The target was a HIRAN domain-containing protein from Alphaproteobacteria.

Target sequence: MAGDKRFAKDRHRPDGKWVQATTMQNVVSVQHRKPEAQAFADAARKAEKKGLQYGVQLEHQPNNPHDPNAIAVYGISEKKGLFSKSVAEWHIGYLESELAAELVSDLISKNIQIAAELHSIYESDSGFLDFNIIVLAPPGHSESARRKSKQ

Starting minibinder sequence: MSERERERYEEFRREARREARDEDEDEDGDEARETENSPYTRLSYILMDLAGALRQVRRAAAADPRPEYQAMIAFLESQILAVFALMAALSQ

Predicted structure:
């Protein structure tokens, strides 16, 4: 049965460099990008079984005509072919808009690097698909540290 | 989604939130005593730059197919694979 276990969490989180910039977040707009999201979920499941690397990457899109704070979420995965490995990526959705605006204001606009950890993938028998991620930032920029600095 | 699937999804969500919250509290006690210059940290930045570059070349190739873009894509993919291997080795 699909979709009832998380995977990949610790493969893409560097030790000692990152703190949690956010609590766990759903990727939004997945249903509008379902073919790419499904392709990433399938690739991540295969990569997990084969011991290959996979995870998520964030892209701030300041030229997005609907939201200059938009932060796109990409799934990225190694793929093994007959003779070599390759790397594939899929645009699976976005960070929630209010969160993206906060991250742009607090971090990206100040040239502070962010990253993301893929926490888990949920896929139901009917094909419902959800991705949970945690946004990461350098030490000193945790969610709690930023909240305290605004008081 | 059936009622059964919804119940399984909600239980999954509750468990995932507990795990994420526990990790956050375990790590949230330190406010930036560490330097950012570890080899693993620098490889993470390189990986992000390579992935971004690969994405841009793929967009250019989609707009204007040229054989040079395929060579660039192959090169960037090889570098990303090498960085993945180095990060995996350092995390052991």
């Amino acid at each position: 049965m699909a979709g009832d276990k998380r995977f990949a969490k610790d493969r893409h989180r560097p030790d000692g460099k990152w703190v949690q910039a956010t609590t766990m977040q759903n990727v939004v707009s997945v249903q509008h990008r379902k073919p790419e999201a499904q392709a990433f979920a399938d690739a991540a499941r295969k990569a997990e079984k084969k011991g290959l690397q996979y995870g998520v990457q964030l892209e701030h899109q300041p030229n997005n005509p609907h939201d200059p704070n938009a932060i796109a979420v990409y799934g990225i995965s190694e793929k093994k072919g007959l003779f070599s490995k390759s790397v594939a990526e899929w645009h699976i959705g976005y960070l929630e808009s209010e969160l993206a605006a906060e991250l742009v204001s607090d971090l990206i606009s100040k040239n502070i690097q962010i990253a993301a950890e893929l926490h888990s993938i949920y896929e139901s028998d009917s094909g419902f698909l959800d991705f949970n991620i945690i946004v990461l930032a350098p030490p000193g920029h945790s969610e709690s540290a930023r909240r305290k600095s605004k008081q | 989604m059936s009622e059964r699937e919804r119940e399984r999804y909600e239980e999954f969500r509750r468990e995932a939130r507990r795990e994420a919250r526990d990790e956050d509290e375990d790590e949230d006690g330190d406010e930036a005593r560490e330097t950012e210059n570890s080899p693993y940290t620098r490889l993470s930045y390189i990986l992000m730059d390579l992935a971004g570059a690969l994405r841009q070349v793929r967009r250019a190739a989609a707009a204007d197919p040229r054989p040079e873009y395929q060579a660039m894509i192959a090169f960037l993919e090889s570098q990303i694979l090498a960085v993945f291997a180095l990060m995996a080795a350092l995390s052991q």

All structures and effects on binding were computed, not measured, and reflect how a structure prediction model judged the interface.

The first mutant put glutamine in place of the binder's Glu19 in helix 1, with alanine in place of Thr41 and histidine in place of Ala51 in helix 2. Predicted binding was about the same. The binder shifted, giving up position 19's salt bridge to target Arg6 and position 41's contact with target Lys17, while helix 1 gained packing against target Phe7. His51 only grazed the target. Gains and losses may have cancelled, and the starting design was kept.

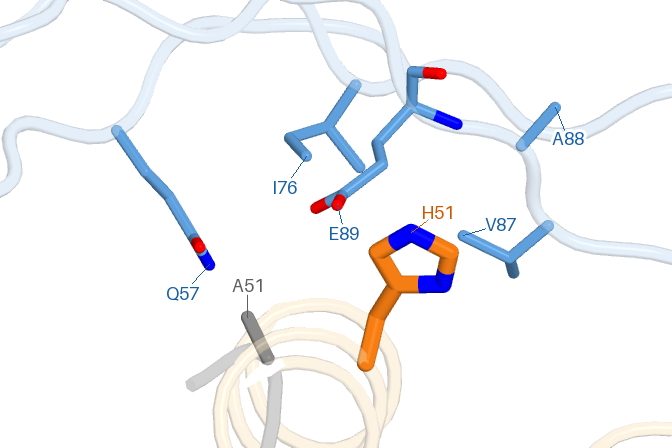
Histidine in place of Ala51 near target Ile76, Val87 and Glu89, with the old side chain gray, the new one orange and target residues blue. Dashes in these pictures mark polar contacts in a single prediction; the text follows the consensus of the predictions, so the two can differ.

Leucine in place of Asp28, in helix 1, also left predicted binding essentially unchanged and was not kept. The aspartate had no stable partner on the target, and the mutant could not be placed reliably enough to tell whether leucine found one.

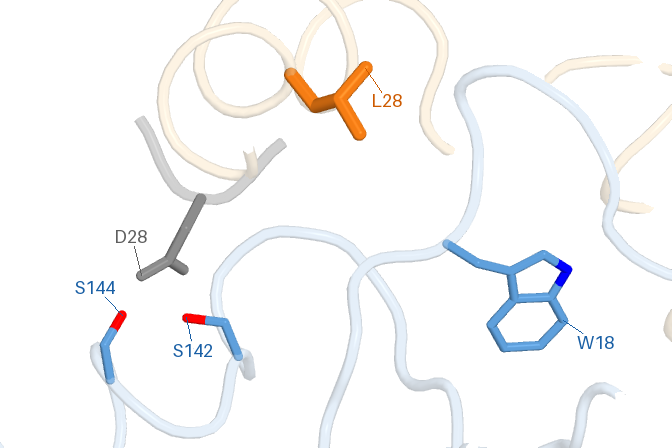
Leucine in place of Asp28, overlaid on the earlier pose near target Trp18, Ser142 and Ser144.

With arginine in place of Glu5 in helix 1, isoleucine in place of loop residue Ala32 and glutamate in place of Arg58 in helix 2, the design was predicted to bind worse. Glu5 had hydrogen-bonded to target Ser126, and Arg58 to the backbone of target Val87. Either charge reversal could have disrupted a bond, but the new pose was uncertain.

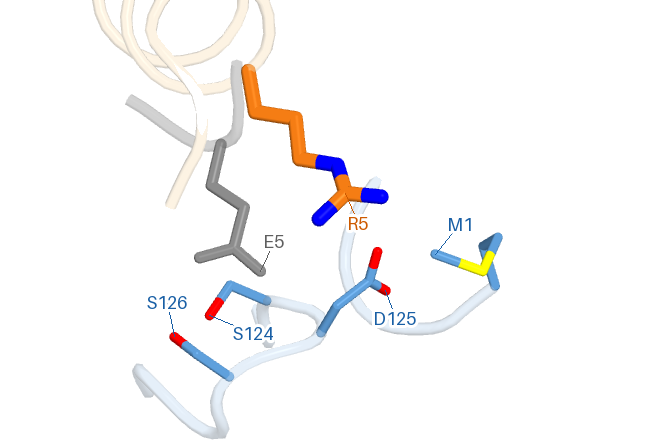
Arginine in place of Glu5, overlaid on the earlier pose near target Ser124, Asp125 and Ser126.

Tryptophan in place of Tyr9 and glutamine in place of Glu23 in helix 1, plus arginine in place of Phe84 in helix 3, had a neutral predicted effect. Tyr9 had rested against target Tyr122 and Phe128, Phe84 against target Gln53 and Glu78, and Glu23 near the target's acidic Asp10 and Glu117. Reduced repulsion might have offset disturbed packing, though no dependable pose supported this. The changes were dropped.

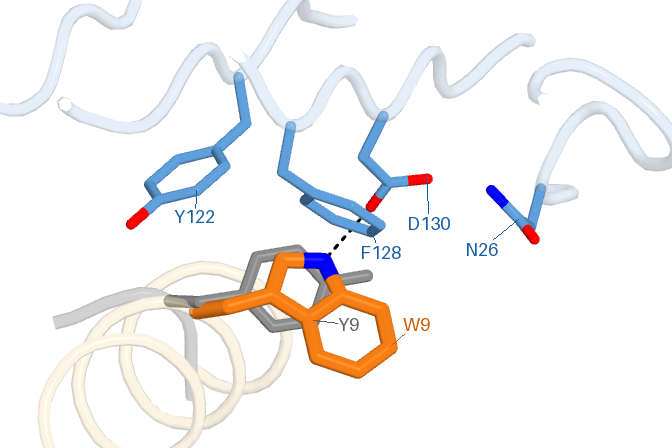
Tryptophan in place of Tyr9, with target Tyr122, Phe128 and Asp130.

Arginine in place of Glu27, in helix 1, made predicted binding much stronger. The glutamate had only brushed target Arg13. The arginine lay near target Arg11 and Arg13, where like charges should repel, so its own contacts did not explain the gain. The benefit may have been partly indirect, since binder Glu31 now packed against target Val19 and hydrogen-bonded to target Ser142. This mutant became the best design so far.

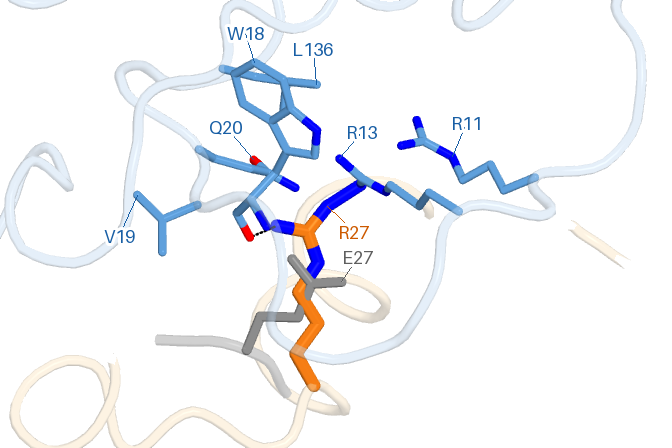
Arginine in place of Glu27, with target Arg11, Arg13, Trp18, Val19 and Gln20.

The next mutant combined arginine in place of Ala16 in helix 1, glutamate in place of Arg27 and leucine in place of Phe84, and was far less likely to bind, by the model. Its pose was unresolved. Undoing Arg27 probably contributed, but Ala16 had fitted against target Met24 and Phe84 against target Gln53, Ile76 and Glu78, so altered size at either site could also have mattered.

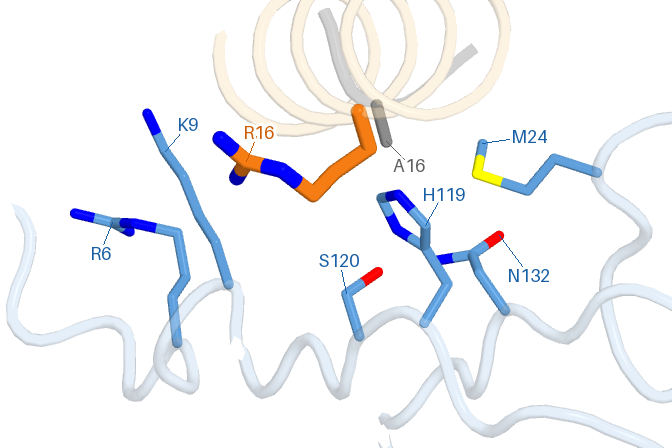
Arginine in place of Ala16, with target Arg6, Met24 and His119.

Tyrosine in place of Phe12, in helix 1, had a negative predicted effect. The ring still lay against target Ser120 and Tyr122, and the tyrosine added hydrogen bonds to target Ser120 and Asn132. However, it lost contact with target Arg6, and binder Glu31 and Phe84 lost contacts too. A hydroxyl must shed water to enter an interface, and the new bonds may not have repaid that cost.

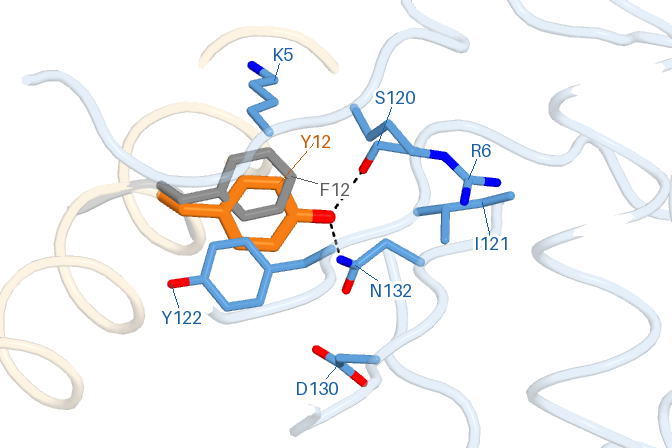
Tyrosine in place of Phe12, with target Arg6, Ser120, Tyr122 and Asn132.

Aspartate in place of Glu5, tyrosine in place of Glu19 and glutamate in place of Met48, in helix 2, were together predicted to destabilize the complex greatly. Glu5 had hydrogen-bonded to target Ser124 and Ser126, Glu19 had paired with target Arg6, and Met48 had touched target Ile114. Shorter reach, a lost salt bridge and a charge at a nonpolar contact were all plausible causes, but no reliable pose emerged.

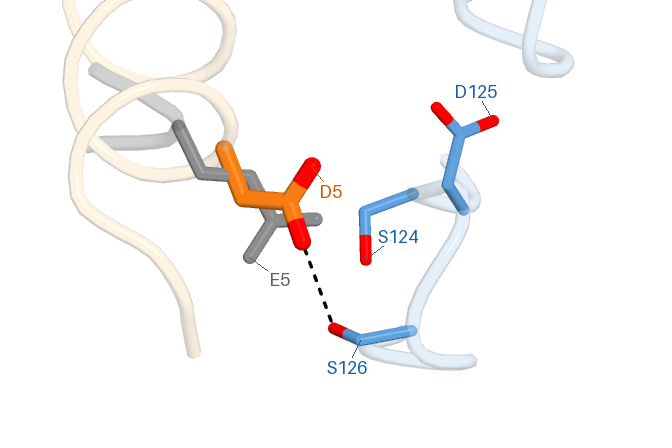
Aspartate in place of Glu5, with target Ser124, Asp125 and Ser126.

One change in each helix, glycine in place of Ala20, asparagine in place of Asp49 and glycine in place of Leu81, weakened predicted binding. The binder moved, and position 20's backbone hydrogen bond switched from target Gln20 to Arg11, while position 49 remained marginal. Leu81 had nestled against target Glu78, Lys85, Ser86 and Val87, whereas glycine held no contact. Lost packing and glycine's tendency to loosen helices may both have contributed.

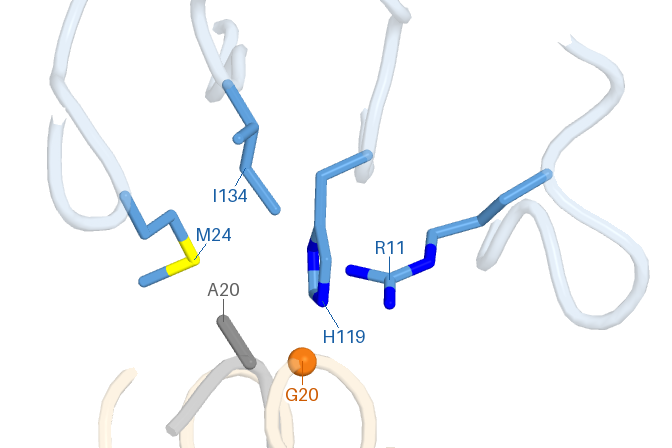
Glycine in place of Ala20, with target Arg11, Met24, His119 and Ile134.

A mutant with glycine in place of Ala16, lysine in place of Arg27 and glutamine in place of Glu77, in helix 3, was predicted to bind far worse. Its placement was uncertain. Glycine removed the methyl group beside target Met24, and lysine kept arginine's charge without its broad guanidinium group. Glu77 had only skimmed the target, but no single change could be blamed.

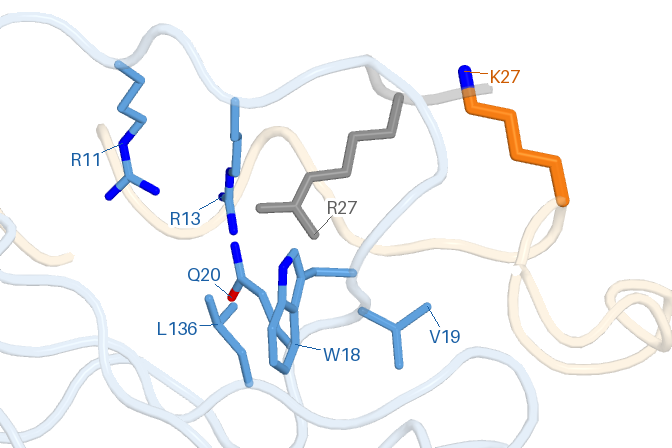
Lysine in place of Arg27, overlaid on the earlier pose near target Arg13, Trp18 and Gln20.

For serine in place of Asp24 in helix 1, isoleucine in place of loop residue Glu31 and leucine in place of Phe84, the predicted effect was strongly negative. Asp24 had leaned on target Gln20, and an isoleucine side chain could not reproduce Glu31's hydrogen bond to target Ser142. Leu84 had now appeared in two much poorer mutants, though never alone and never with a trustworthy pose.

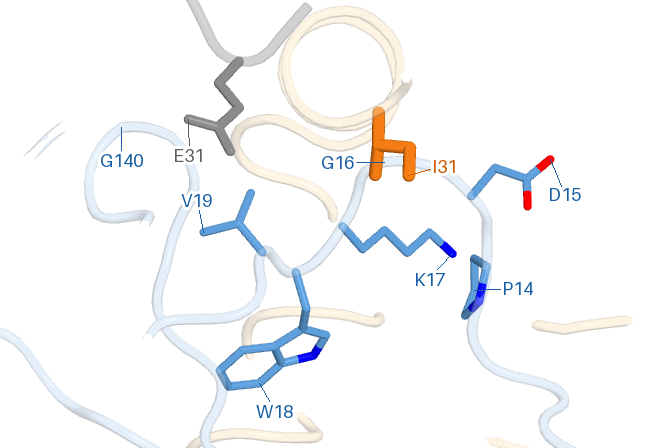
Isoleucine in place of Glu31, overlaid on the earlier pose near target Lys17, Trp18 and Val19.

Glutamine in place of Ser38, in the loop before helix 2, made the design less likely to bind, by the model. Serine had lightly touched target Lys17, and glutamine found no lasting partner. The cost seemed indirect: binder Glu31 left target Val19 and Ser142 for a salt bridge with target Lys17, and binder Tyr40 lost contact with target Pro14.

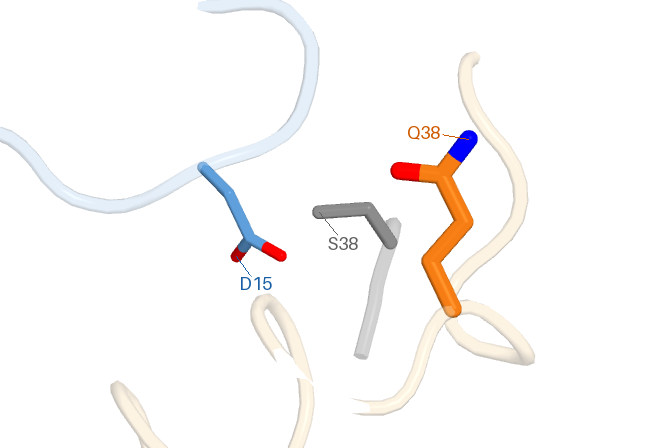
Glutamine in place of Ser38 near target Asp15, with the old binder overlaid on the new pose.

Alanine in place of Asp24, asparagine in place of Asp28 and tryptophan in place of Ala51 were predicted to stabilize the complex. Ala24 kept the contact with target Gln20, while Asn28, unlike the aspartate, reached target Val19 and hydrogen-bonded to the backbone of target Gln20. Where Ala51 had met only target Gln57, the tryptophan also covered target Ile76, Val87, Ala88 and Glu89, suggesting that these strands had room for a broad ring. Binder Arg27 also settled against target Trp18 and Val19. All three changes were carried forward in the new best design so far.

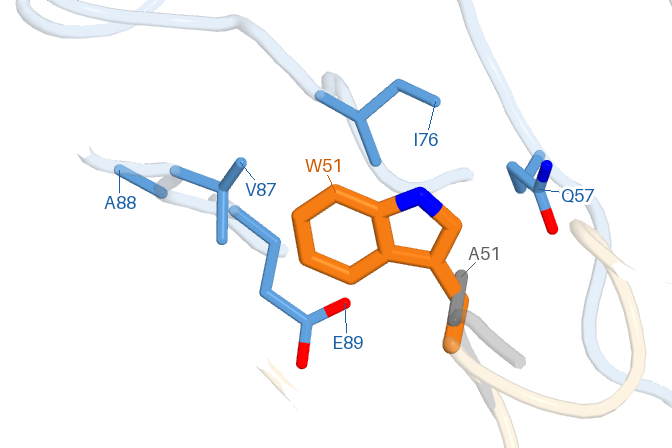
Tryptophan in place of Ala51, with target Gln57, Ile76, Val87, Ala88 and Glu89.

With glutamine in place of Glu5, tyrosine in place of Phe12 and glutamate in place of Arg58, predicted binding was weaker. Gln5 lost the hydrogen bonds to target Ser126, and Glu58 turned a salt bridge with target Glu89 into a meeting of like charges. Tyr12 again bonded to target Ser120 and Asn132, as it had when it was unfavorable alone. Each change could have played a part.

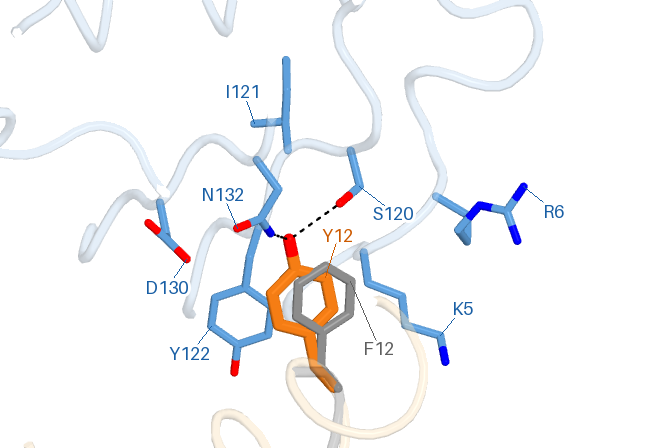
Tyrosine in place of Phe12, with target Lys5, Ser120, Tyr122 and Asn132.

Glutamate in place of Arg27, aspartate in place of Asn28 and alanine in place of Trp51 restored three starting residues, and the mutant was predicted to bind much worse. Glu27 formed a salt bridge with target Arg13 but lacked arginine's bridge to target Glu117 and its packing against target Trp18. Asp28 turned to target Ser142 and Ser144, and Ala51 scarcely reached the surface tryptophan had covered. The new polar contacts apparently could not make up the difference.

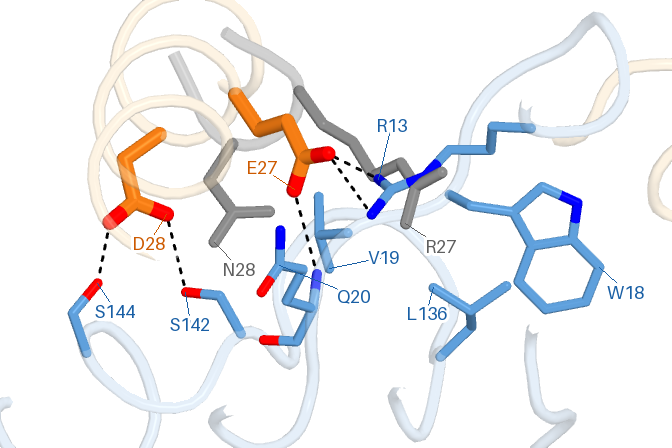
Glutamate in place of Arg27 and aspartate in place of Asn28, with target Arg13, Gln20, Ser142 and Ser144.

Arginine in place of Glu23, arginine in place of Glu31 and tryptophan in place of Phe84 had a positive predicted effect. Glu23 had paired with target Arg13 but also faced target Asp10 and Glu117, whereas Arg23 formed a salt bridge with that glutamate. Trp84 kept target Gln53 and Glu78 and exchanged target Val87 for Tyr54, Ile76 and Ser77. Arg31 lost all the glutamate's contacts, including hydrogen bonds along target residues 140 to 142, so these were dispensable here. Better charge matching and wider packing probably outweighed that loss, and this mutant became the best design so far.

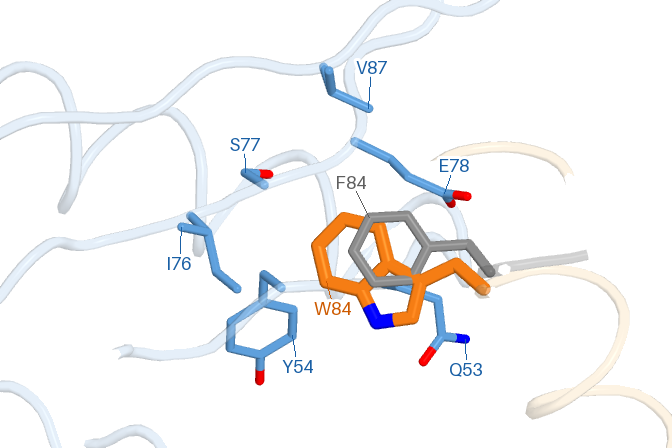
Tryptophan in place of Phe84, with target Gln53, Tyr54, Ile76, Ser77 and Glu78.

Aspartate in place of Leu47 in helix 2, histidine in place of Arg58 and arginine in place of Glu77 made little difference to predicted binding. Asp47 hydrogen-bonded to target Gln57, which leucine had hardly reached. Arg77 preserved the packing against target Val87 and added a bond to its backbone. These gains may have balanced the loss of Arg58's salt bridge to target Glu89, and the changes were not adopted.

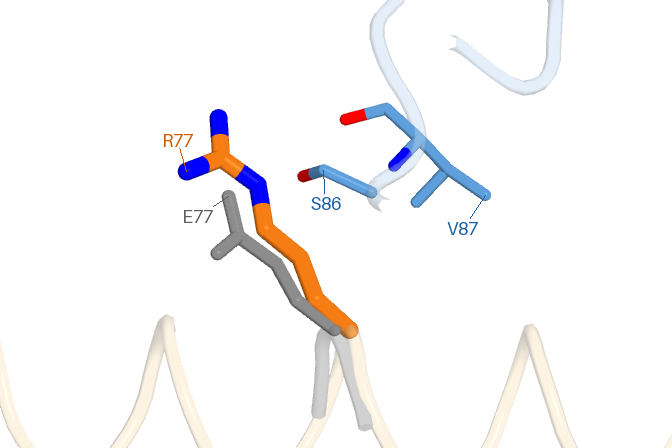
Arginine in place of Glu77, with target Ser86 and Val87.

Valine in place of Glu77 left the design far less likely to bind, by the model. The contact with target Val87 vanished and the binder shifted, separating its Arg27 from target Gln20 and its Tyr45 from target Trp18. Short, branched valine may have lacked the reach and helix preference that glutamate and arginine share.

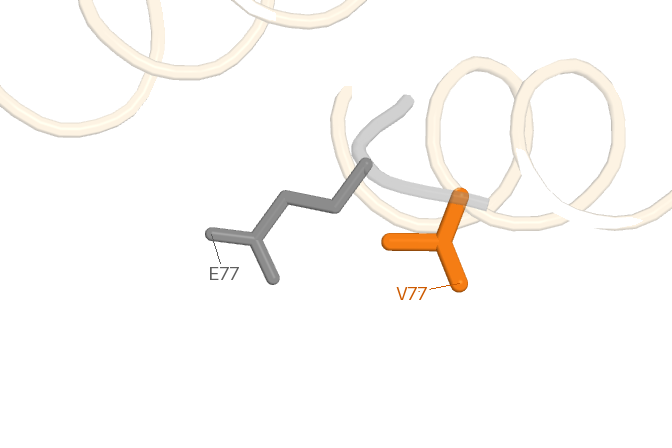
Valine in place of Glu77, with the old binder overlaid on the new pose and no target residue near enough to draw.

The best design overall carried Arg23, Ala24, Arg27, Asn28, Arg31, Trp51 and Trp84. It was predicted to bind far better than the starting design, with a confidently modelled interface.

Final sequence: MSERERERYEEFRREARREARDRAEDRNGDRARETENSPYTRLSYILMDLWGALRQVRRAAAADPRPEYQAMIAFLESQILAVWALMAALSQ

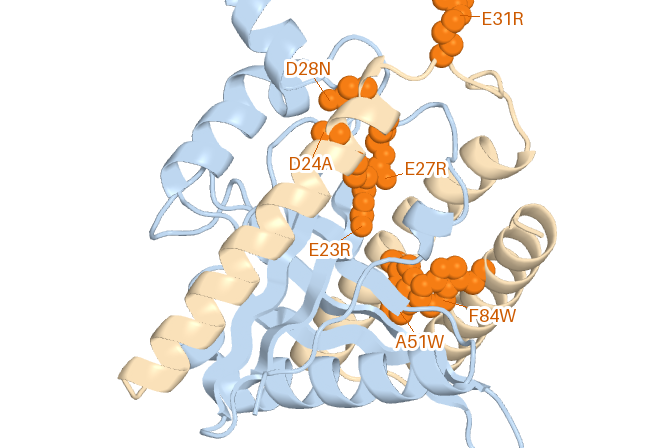
The whole final complex, with the target pale blue, the binder pale orange and the side chains that differ from the start as orange spheres.

Along helix 1, the predictions favored arginine at binder position 27, the only change to bring a large gain alone. In the final model it lay against target Trp18, Val19, Gln20 and Leu136, and joined binder Arg23 in pairing with target Glu117. Nearby, the favored design had alanines at 16 and 20 against target Met24, and Ala24 and Asn28 at target Gln20. Earlier in the helix, aromatic Tyr9 and Phe12 met target Tyr122, Glu5 bonded to target Ser126, and Arg8 paired with target Asp125.

On helices 2 and 3, the predictions favored large aromatic side chains at 51 and 84 against the target strands around Ile76, although each tryptophan arrived with other changes. Binder Tyr45, Met48, Ile80 and Leu81 supplied further packing, a long side chain at 77 reached target Val87, and arginines at 55, 58 and 59 matched the target's Glu59 and Glu89.

The clearest things to avoid in the binder, from single changes, were glutamate at 27, tyrosine at 12, glutamine at 38 and valine at 77. Combined changes argued less directly against glycine at helical contact sites, glutamate at 48 or 58, and leucine at 84. Added hydrogen bonds or salt bridges did not by themselves ensure stronger predicted binding, especially when existing packing was lost.